# Mutations in a minibinder against a Bacillota cytidine deaminase

Target sequence: MDALLETAKVYRLRAYAPYSGFKVGAAVLTASGRLYGGCNVENASHPAGRCAEQTAVQKAVSEGETELLAVAALADGTGVCLPCGVCRQVLGEFNPDMWVVMANLSGAVEVVRLSELMPRPFRMRQDANRPGEG

Starting binder sequence: DNEYELLFDFLKRIFKNKFDEEFVEKMVDYFAEFFEQNNGKVSYEEAKKELIKYLKDNDKDKKISDKEIDRIVRLILIFLGKQ

Folding the sequences together gives this model.
């Protein structure tokens, strides 16, 4: 656990958050036993911003690793850092039942399954969700 | 507690076709105690040596590759290790 959270803590320091000042770090654990860190990267056009979890996932995938076991997210606050809805969807693409470790800088930690945070994620259905096929 | 549960879940999932659940549980119990006795400060090489010994003692060393040993050692260090 310490290595996962420490990776998230280190990457939090690298966040680009000039608009909100809210810095988040994340770490993704892959099935090979490797850790990939990420931080939030804000943008003046808010839809172009990326959450810490997404940047960590994109790094892991860019290194050829798609089997994700767990993600940790860490930020300053009185409660733990919950992934936003977009990040939940990004994570669920790879493993809808991964472990999500949510923490703060004061030592609070909560561990849940991704399915508890987003039990019915959006999925592309091949036959029922295609407009113009029926 | 969380560390134990996560490590057990990951090893069970990864090795379900090679190790039964009871063996994975006993292995996690063994390494939890081994790390506790060393204050969570176990090097990669120390953990690897201990894992190979544990697998040989349980007639499991011939069923697992060097790559799979590396995966187990990395996961054990991540969840049981202390910085």
């Amino acid at each position: 656990m310490d290595a996962l959270l420490e990776t998230a803590k280190v990457y939090r320091l690298r966040a680009y958050a000039p608009y909100s000042g809210f810095k988040v770090g994340a770490a993704v654990l892959t099935a090979s036993g490797r850790l990939y860190g990420g931080c939030n990267v804000e943008n003046a056009s808010h839809p172009a911003g990326r959450c810490a979890e997404q940047t960590a996932v994109q790094k892991a995938v860019s290194e050829g690793e798609t089997e994700l076991l767990a993600v940790a997210a860490l930020a300053d606050g009185t409660g733990v850092c919950l992934p936003c809805g977009v990040c939940r969807q990004v994570l669920g693409e790879f493993n809808p039942d991964m472990w999500v470790v949510m923490a703060n800088l004061s030592g609070a930690v909560e561990v849940v399954r991704l399915s508890e945070l987003m039990p019915r994620p959006f999925r592309m259905r091949q036959d029922a969700n295609r407009p113009g096929e029926g | 507690d969380n560390e134990y549960e996560l490590l057990f879940d990951f090893l069970k999932r990864i090795f379900k076709n090679k190790f039964d659940e009871e063996f994975v549980e006993k292995m996690v119990d063994y390494f939890a105690e081994f790390f506790e006795q060393n204050n969570g400060k176990v090097s990669y090489e120390e953990a690897k040596k201990e894992l190979i010994k544990y697998l040989k003692d349980n007639d499991k060393d011939k069923k697992i590759s060097d790559k799979e040993i590396d995966r187990i050692v990395r996961l054990i260090l991540i969840f049981l290790g202390k910085q």

The 83-residue binder meets the deaminase through two helices. Helix 1 lies against target L69, W99 and V111, with salt bridges to target E67 and R113. Helix 4 covers the target's L29–L35 strand-and-loop segment and reaches its N-terminal M1.

All structures and binding outcomes here are computational estimates, not measurements. Each mutant is compared with the baseline, the best design up to that point.

## F10I

Binder F10, in helix 1, rests against target L29, L69 and W99. Isoleucine gives a predicted gain and enters the baseline. I10 keeps the contacts with target L69 and W99, while binder I14 now reaches target L69, binder L75 meets target G33, and binder F79 forms a backbone hydrogen bond with target M1. The smaller side chain may let both helices settle closer.

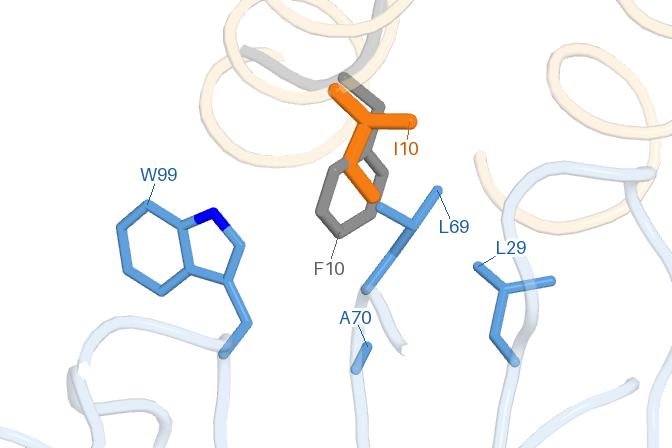
F10I beside target L29, L69 and W99, with the old side chain in gray, the new one in orange and target residues in blue. Here and below, any dashes link polar atoms that lie close in one sampled model; the text counts only contacts that most of the models share.

## R71M

In helix 4, binder R71 contacts target A31 and S32 and hydrogen-bonds to the A31 backbone. The mutant shows a predicted loss and is dropped. M71 touches only target S32, and binder I10 and R74 lose contact with target W99 and G33, respectively. Methionine's side chain cannot donate a hydrogen bond, which probably loosens the hold on this loop.

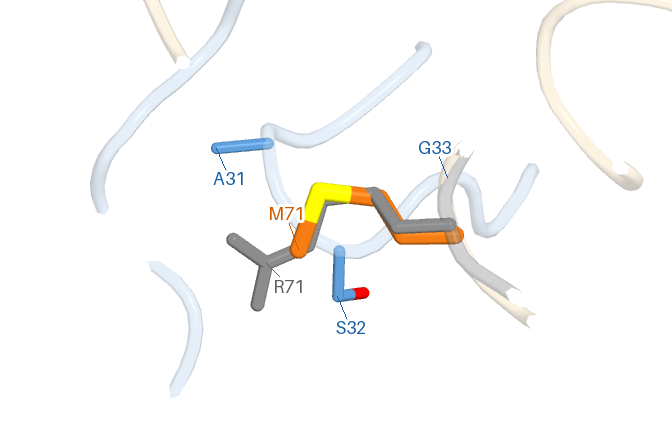
R71M beside target A31, S32 and G33.

## I14K and R74L

Binder I14, in helix 1, touches target L69; binder R74, in helix 4, lies over target G33, near the like-charged target R34. Together the mutations cause a large predicted loss, and neither is kept. The binder can no longer be placed reliably. A charge beside a hydrophobic residue, the removal of arginine, or both could be responsible.

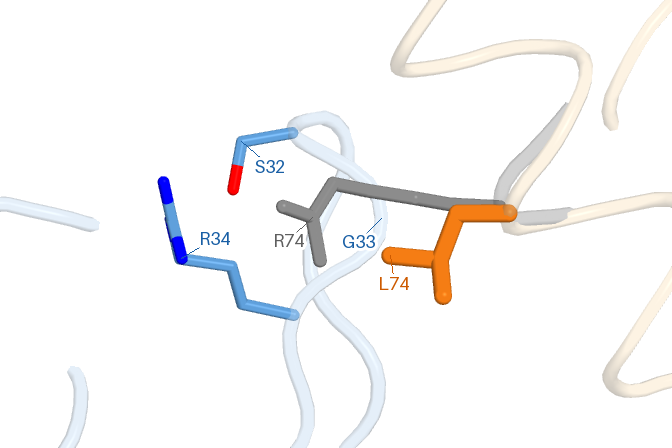
R74L near target S32, G33 and R34, with the mutant superimposed on the baseline pose.

## L6W

Binder L6 extends from helix 1 to target W99 and V111. With tryptophan, the predicted loss is large, so leucine stays. The mutant's binding orientation is uncertain, but a rigid indole ring is plausibly too bulky for this space.

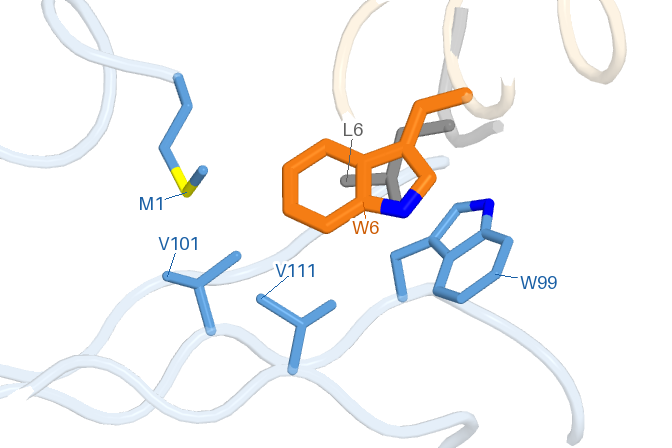
L6W among target M1, W99, V101 and V111.

## R74H

This mutant changes only binder R74, which covers target G33 near target R34. A large predicted loss follows, and the baseline stands. No dependable arrangement of the complex emerges. Histidine's short, stiff side chain may be unable to follow the target surface as arginine does, outweighing any relief of charge repulsion.

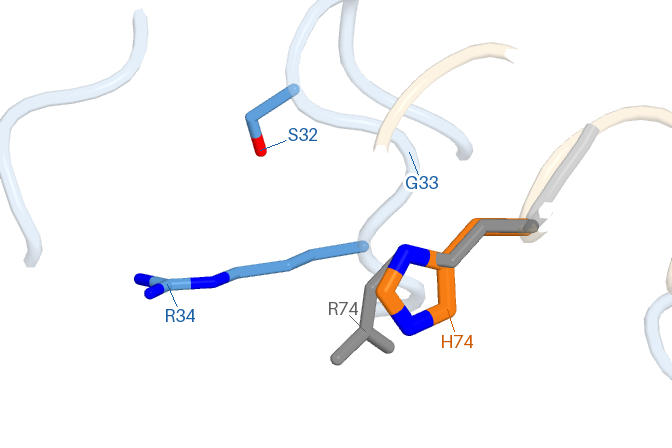
R74H beside target S32, G33 and R34.

## F79Y and K82E

Binder F79, in helix 4, contacts target L29 and shares a backbone hydrogen bond with target M1; binder K82, in a loop, grazes target D2. The pair brings a large predicted loss and is discarded. The complex is too uncertain to assign contacts. A hydroxyl near target L29 or a carboxylate near target D2 could be unfavorable, but their effects cannot be separated.

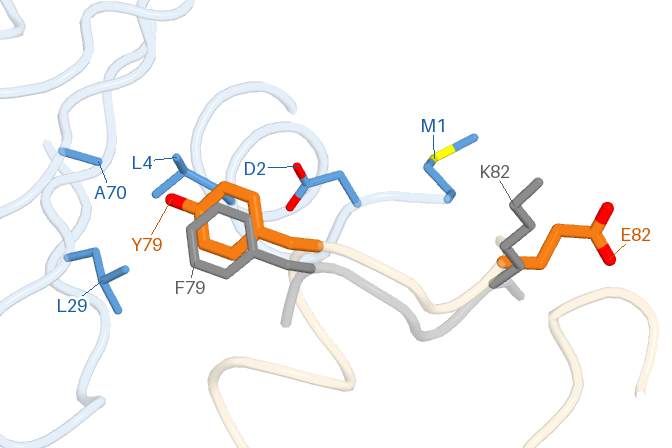
F79Y and K82E with target M1, D2 and L29.

## N2I and I78V

Binder N2, in helix 1, touches target V111. Binder I78, in helix 4, contacts target L35 and hydrogen-bonds to target M1, backbone to backbone. The result is a predicted gain, and both mutations join the baseline. These contacts persist, and V78 also meets target L29. Isoleucine may better match the nonpolar target V111, and valine may fit more snugly, though neither is tested alone.

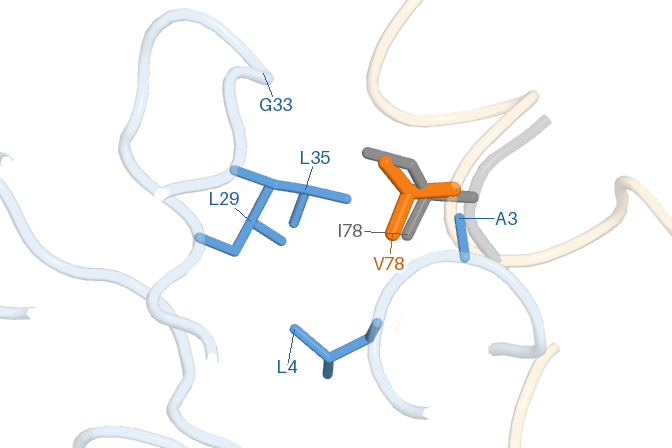
I78V among target A3, L4, L29 and L35.

## R74W

In the current baseline, binder R74 hydrogen-bonds to the backbone of target S32 as well as covering target G33. Tryptophan produces a large predicted loss and is not retained. The binder has no well-defined placement, perhaps because the broad ring can neither fit here nor reproduce arginine's hydrogen bond.

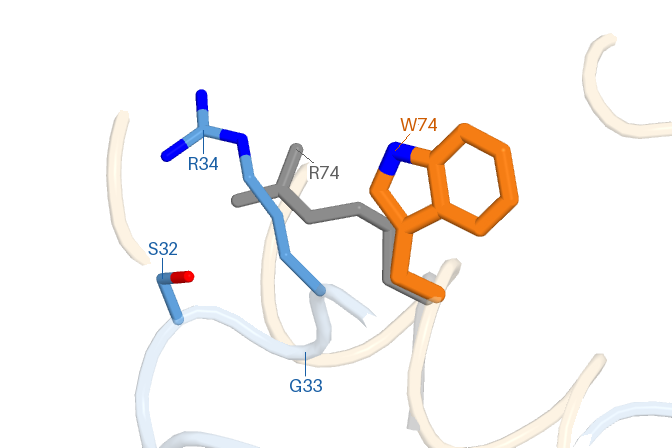
R74W near target S32, G33 and R34, with the mutant overlaid on the baseline pose.

## L6M

Binder L6, against target W99 and V111, becomes methionine. This yields a predicted gain and is carried forward. M6 keeps both partners, while binder E5 gains contact with target W99 and binder R74 with target R34. A flexible, unbranched chain probably adapts to this patch better than leucine or tryptophan.

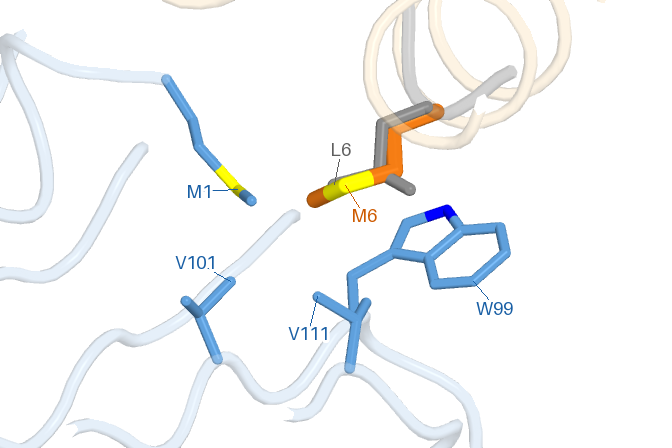
L6M among target M1, W99, V101 and V111.

## K67Y and E68D

Binder K67 and E68, both in helix 4, make no consistent contact with the target. The double mutant gives a predicted gain and becomes the baseline. Y67 only brushes target S32, D68 stays out of contact, and binder R71 loses its packing against target A31. A like-charge pairing of binder R13 with target R113 also disappears, but the contacts do not clearly explain the gain.

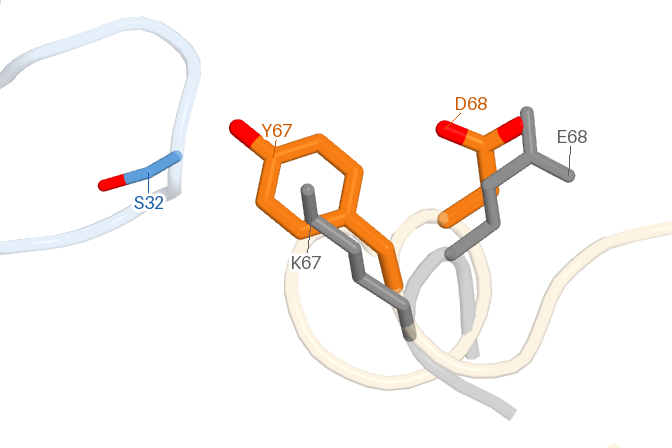
K67Y and E68D with target S32.

## E5R and G81A

Binder E5, in helix 1, leans on target W99, and binder G81, in a loop, lightly touches target D2. Predicted binding is essentially unchanged, and the baseline stays. R5 only skims target W99, and A81 remains marginal, suggesting that these peripheral contacts matter little.

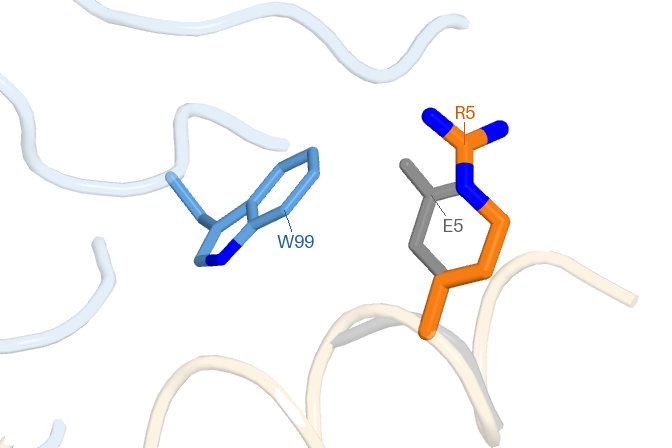
E5R beside target W99.

## I14L and D59G

Binder I14 now contacts target A31 and L69, whereas binder D59 lies in a loop with no lasting target contact. There is no clear predicted gain or loss, so neither mutation is kept. L14 retains only target L69. Binder R74 loses its hydrogen bond to target S32 and its packing with target R34, while binder R13 gains a salt bridge to target D97 but approaches the positive target R113. These shifts may offset one another.

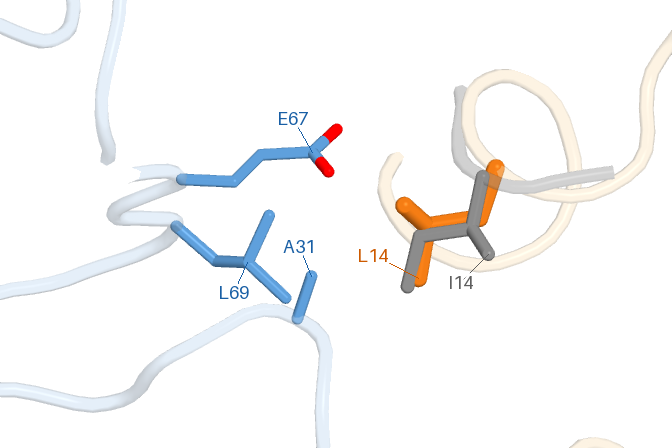
I14L near target A31, E67 and L69.

## N39G

Binder N39 is a loop residue outside the interface. Glycine is predicted to be neutral and is not adopted. It makes no target contact either, which probably accounts for the result.

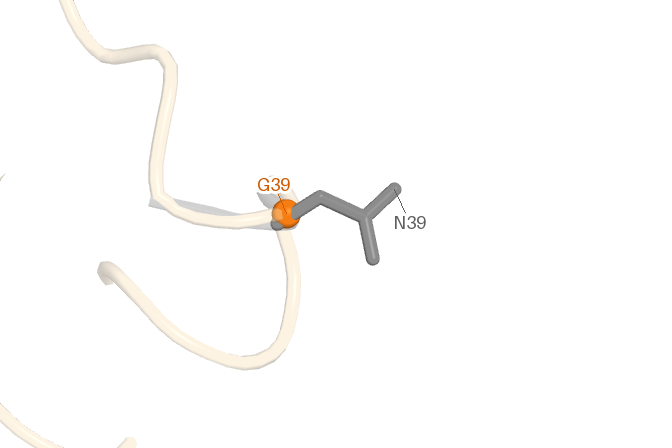
N39G, with no target residue near enough to show.

## E21D

Binder E21, in helix 2, has no stable partner on the target. The mutant is about level with the baseline in predicted binding, and E21 stays. Aspartate preserves the charge and also lies off the interface, so little effect is expected.

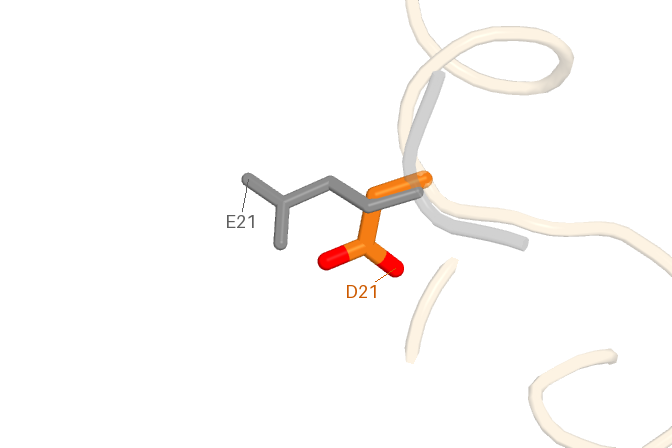
E21D, with no target residue in range.

## R74A

Binder R74 lies against target G33 and R34 and hydrogen-bonds to the target S32 backbone. Truncation to alanine gives a predicted loss and is rejected. A74 keeps only the contact with target G33, and binder R13 again pairs with target D97 near target R113. The loss is milder than with histidine or tryptophan, suggesting that alanine forfeits arginine's interactions without adding an obstructive ring.

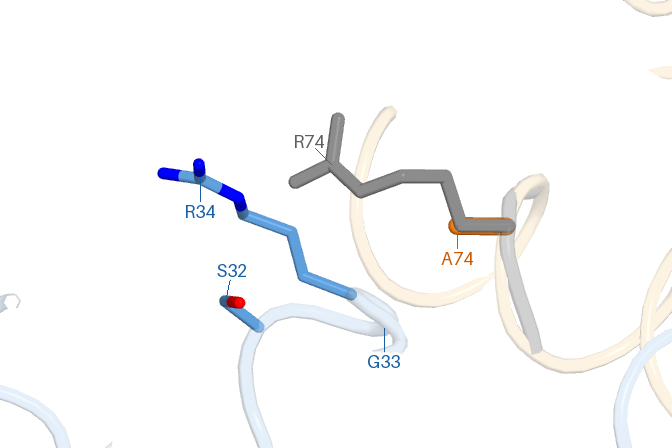
R74A beside target S32, G33 and R34.

## E5R and V24I

Binder E5 contacts target W99, while binder V24, in helix 2, sits outside the interface. The prediction hardly moves, and the baseline is retained. R5 again makes only glancing contact with target W99, and I24 finds no partner. Position 5 appears to tolerate either charge.

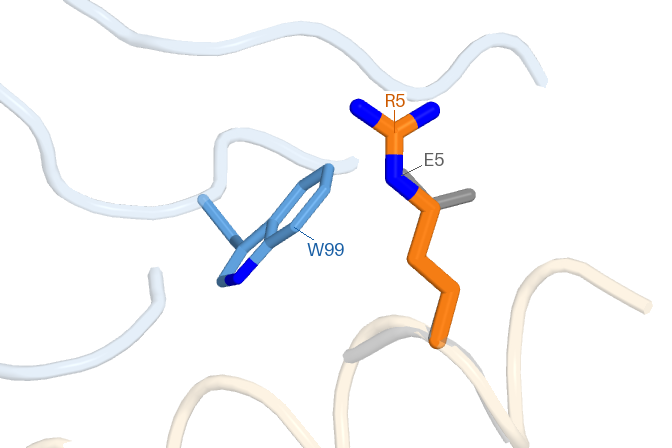
E5R next to target W99.

## R71Y and V78L

Binder R71 hydrogen-bonds to the target A31 backbone and touches target S32. Binder V78 contacts target L29 and L35 and has a backbone hydrogen bond to target M1. The combination incurs a large predicted loss and is set aside.

Both hydrogen bonds survive, Y71 adds packing with target A31 and G33, and L78 adds target A3 and L4. However, binder R74 loses contact with target G33 and R34. Either new side chain might displace it, directly or by shifting helix 4. More contacts at the mutated positions need not improve predicted binding.

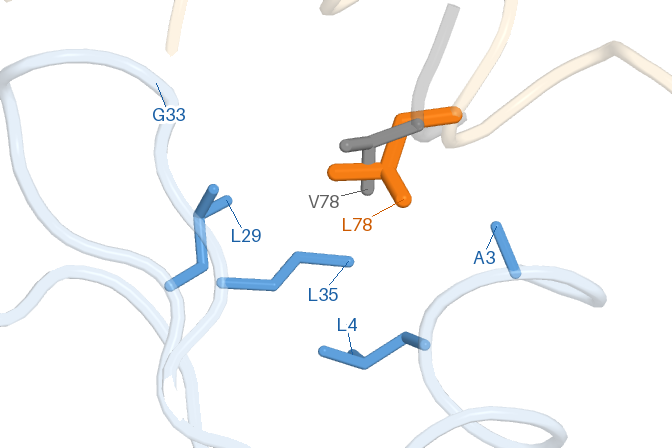
V78L among target A3, L4, L29 and L35.

## I10V

Binder I10 sits against target L69 and W99. Valine leaves predicted binding about the same, and isoleucine is kept. V10 touches only target L69, so reaching target W99 from this position seems dispensable.

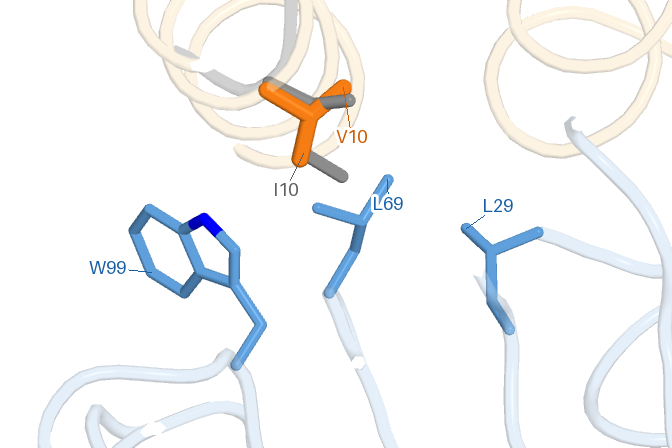
I10V near target L29, L69 and W99.

## M6L and D9E

Binder M6 contacts target W99 and V111. Nearby in helix 1, binder D9 touches and hydrogen-bonds to target W99 and forms a salt bridge with target R113. The mutant suffers a large predicted loss and is not carried forward. L6 keeps both contacts, but E9 loses both polar interactions while still touching target W99. Glutamate's extra methylene probably misplaces the carboxylate, although reversing the favorable L6M mutation may also contribute.

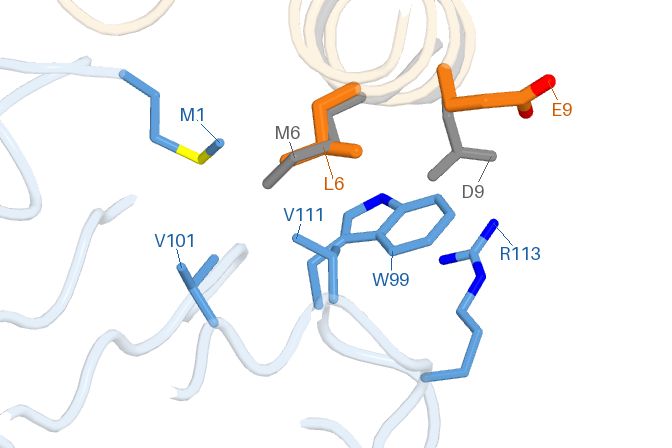
M6L and D9E with target W99, V111 and R113.

## The final design

The best design combines N2I, L6M, F10I, K67Y, E68D and I78V. It shows a large predicted gain over the start, and its interface is modelled with confidence.

Final binder sequence: DIEYEMLFDILKRIFKNKFDEEFVEKMVDYFAEFFEQNNGKVSYEEAKKELIKYLKDNDKDKKISDYDIDRIVRLILVFLGKQ

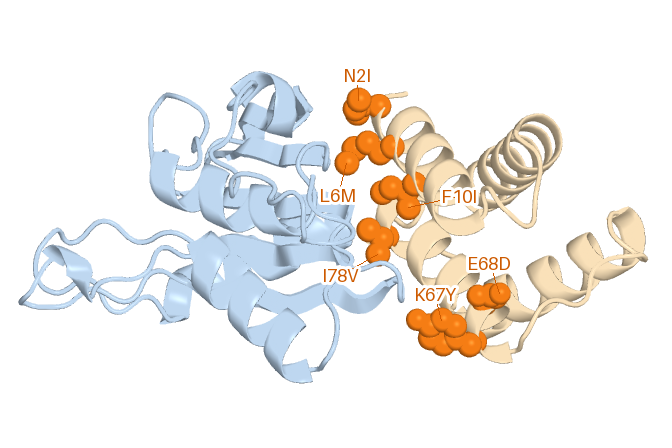
The final complex, with the target in pale blue, the binder in pale orange and side chains that differ from the start as orange spheres.

## What the predictions favor

On binder helix 1, the predictions favor moderately sized hydrophobic side chains against target L69, W99 and V111: methionine at position 6, isoleucine or valine at 10, and isoleucine or leucine at 14. Aspartate at 9 supplies polar links to target W99 and R113 that glutamate does not reproduce.

On binder helix 4, they favor arginines at 71 and 74, which hydrogen-bond to the backbone of target A31 and S32. Nonpolar binder L75, V78 and F79 cover target L29, and the last two hold target M1 through backbone hydrogen bonds. Support for binder I2, V78, Y67 and D68 comes only from paired mutations, while the changes tried at positions 5, 21, 24, 39, 59 and 81 appear neutral.

The clearest things to avoid in the binder are tryptophan at 6 and replacement of R71 or R74, even though R74 sits near a positive target residue. Lysine at 14, leucine at 78, tyrosine at 79 and glutamate at 82 also warrant caution, since each occurs in a double mutant with a large predicted loss.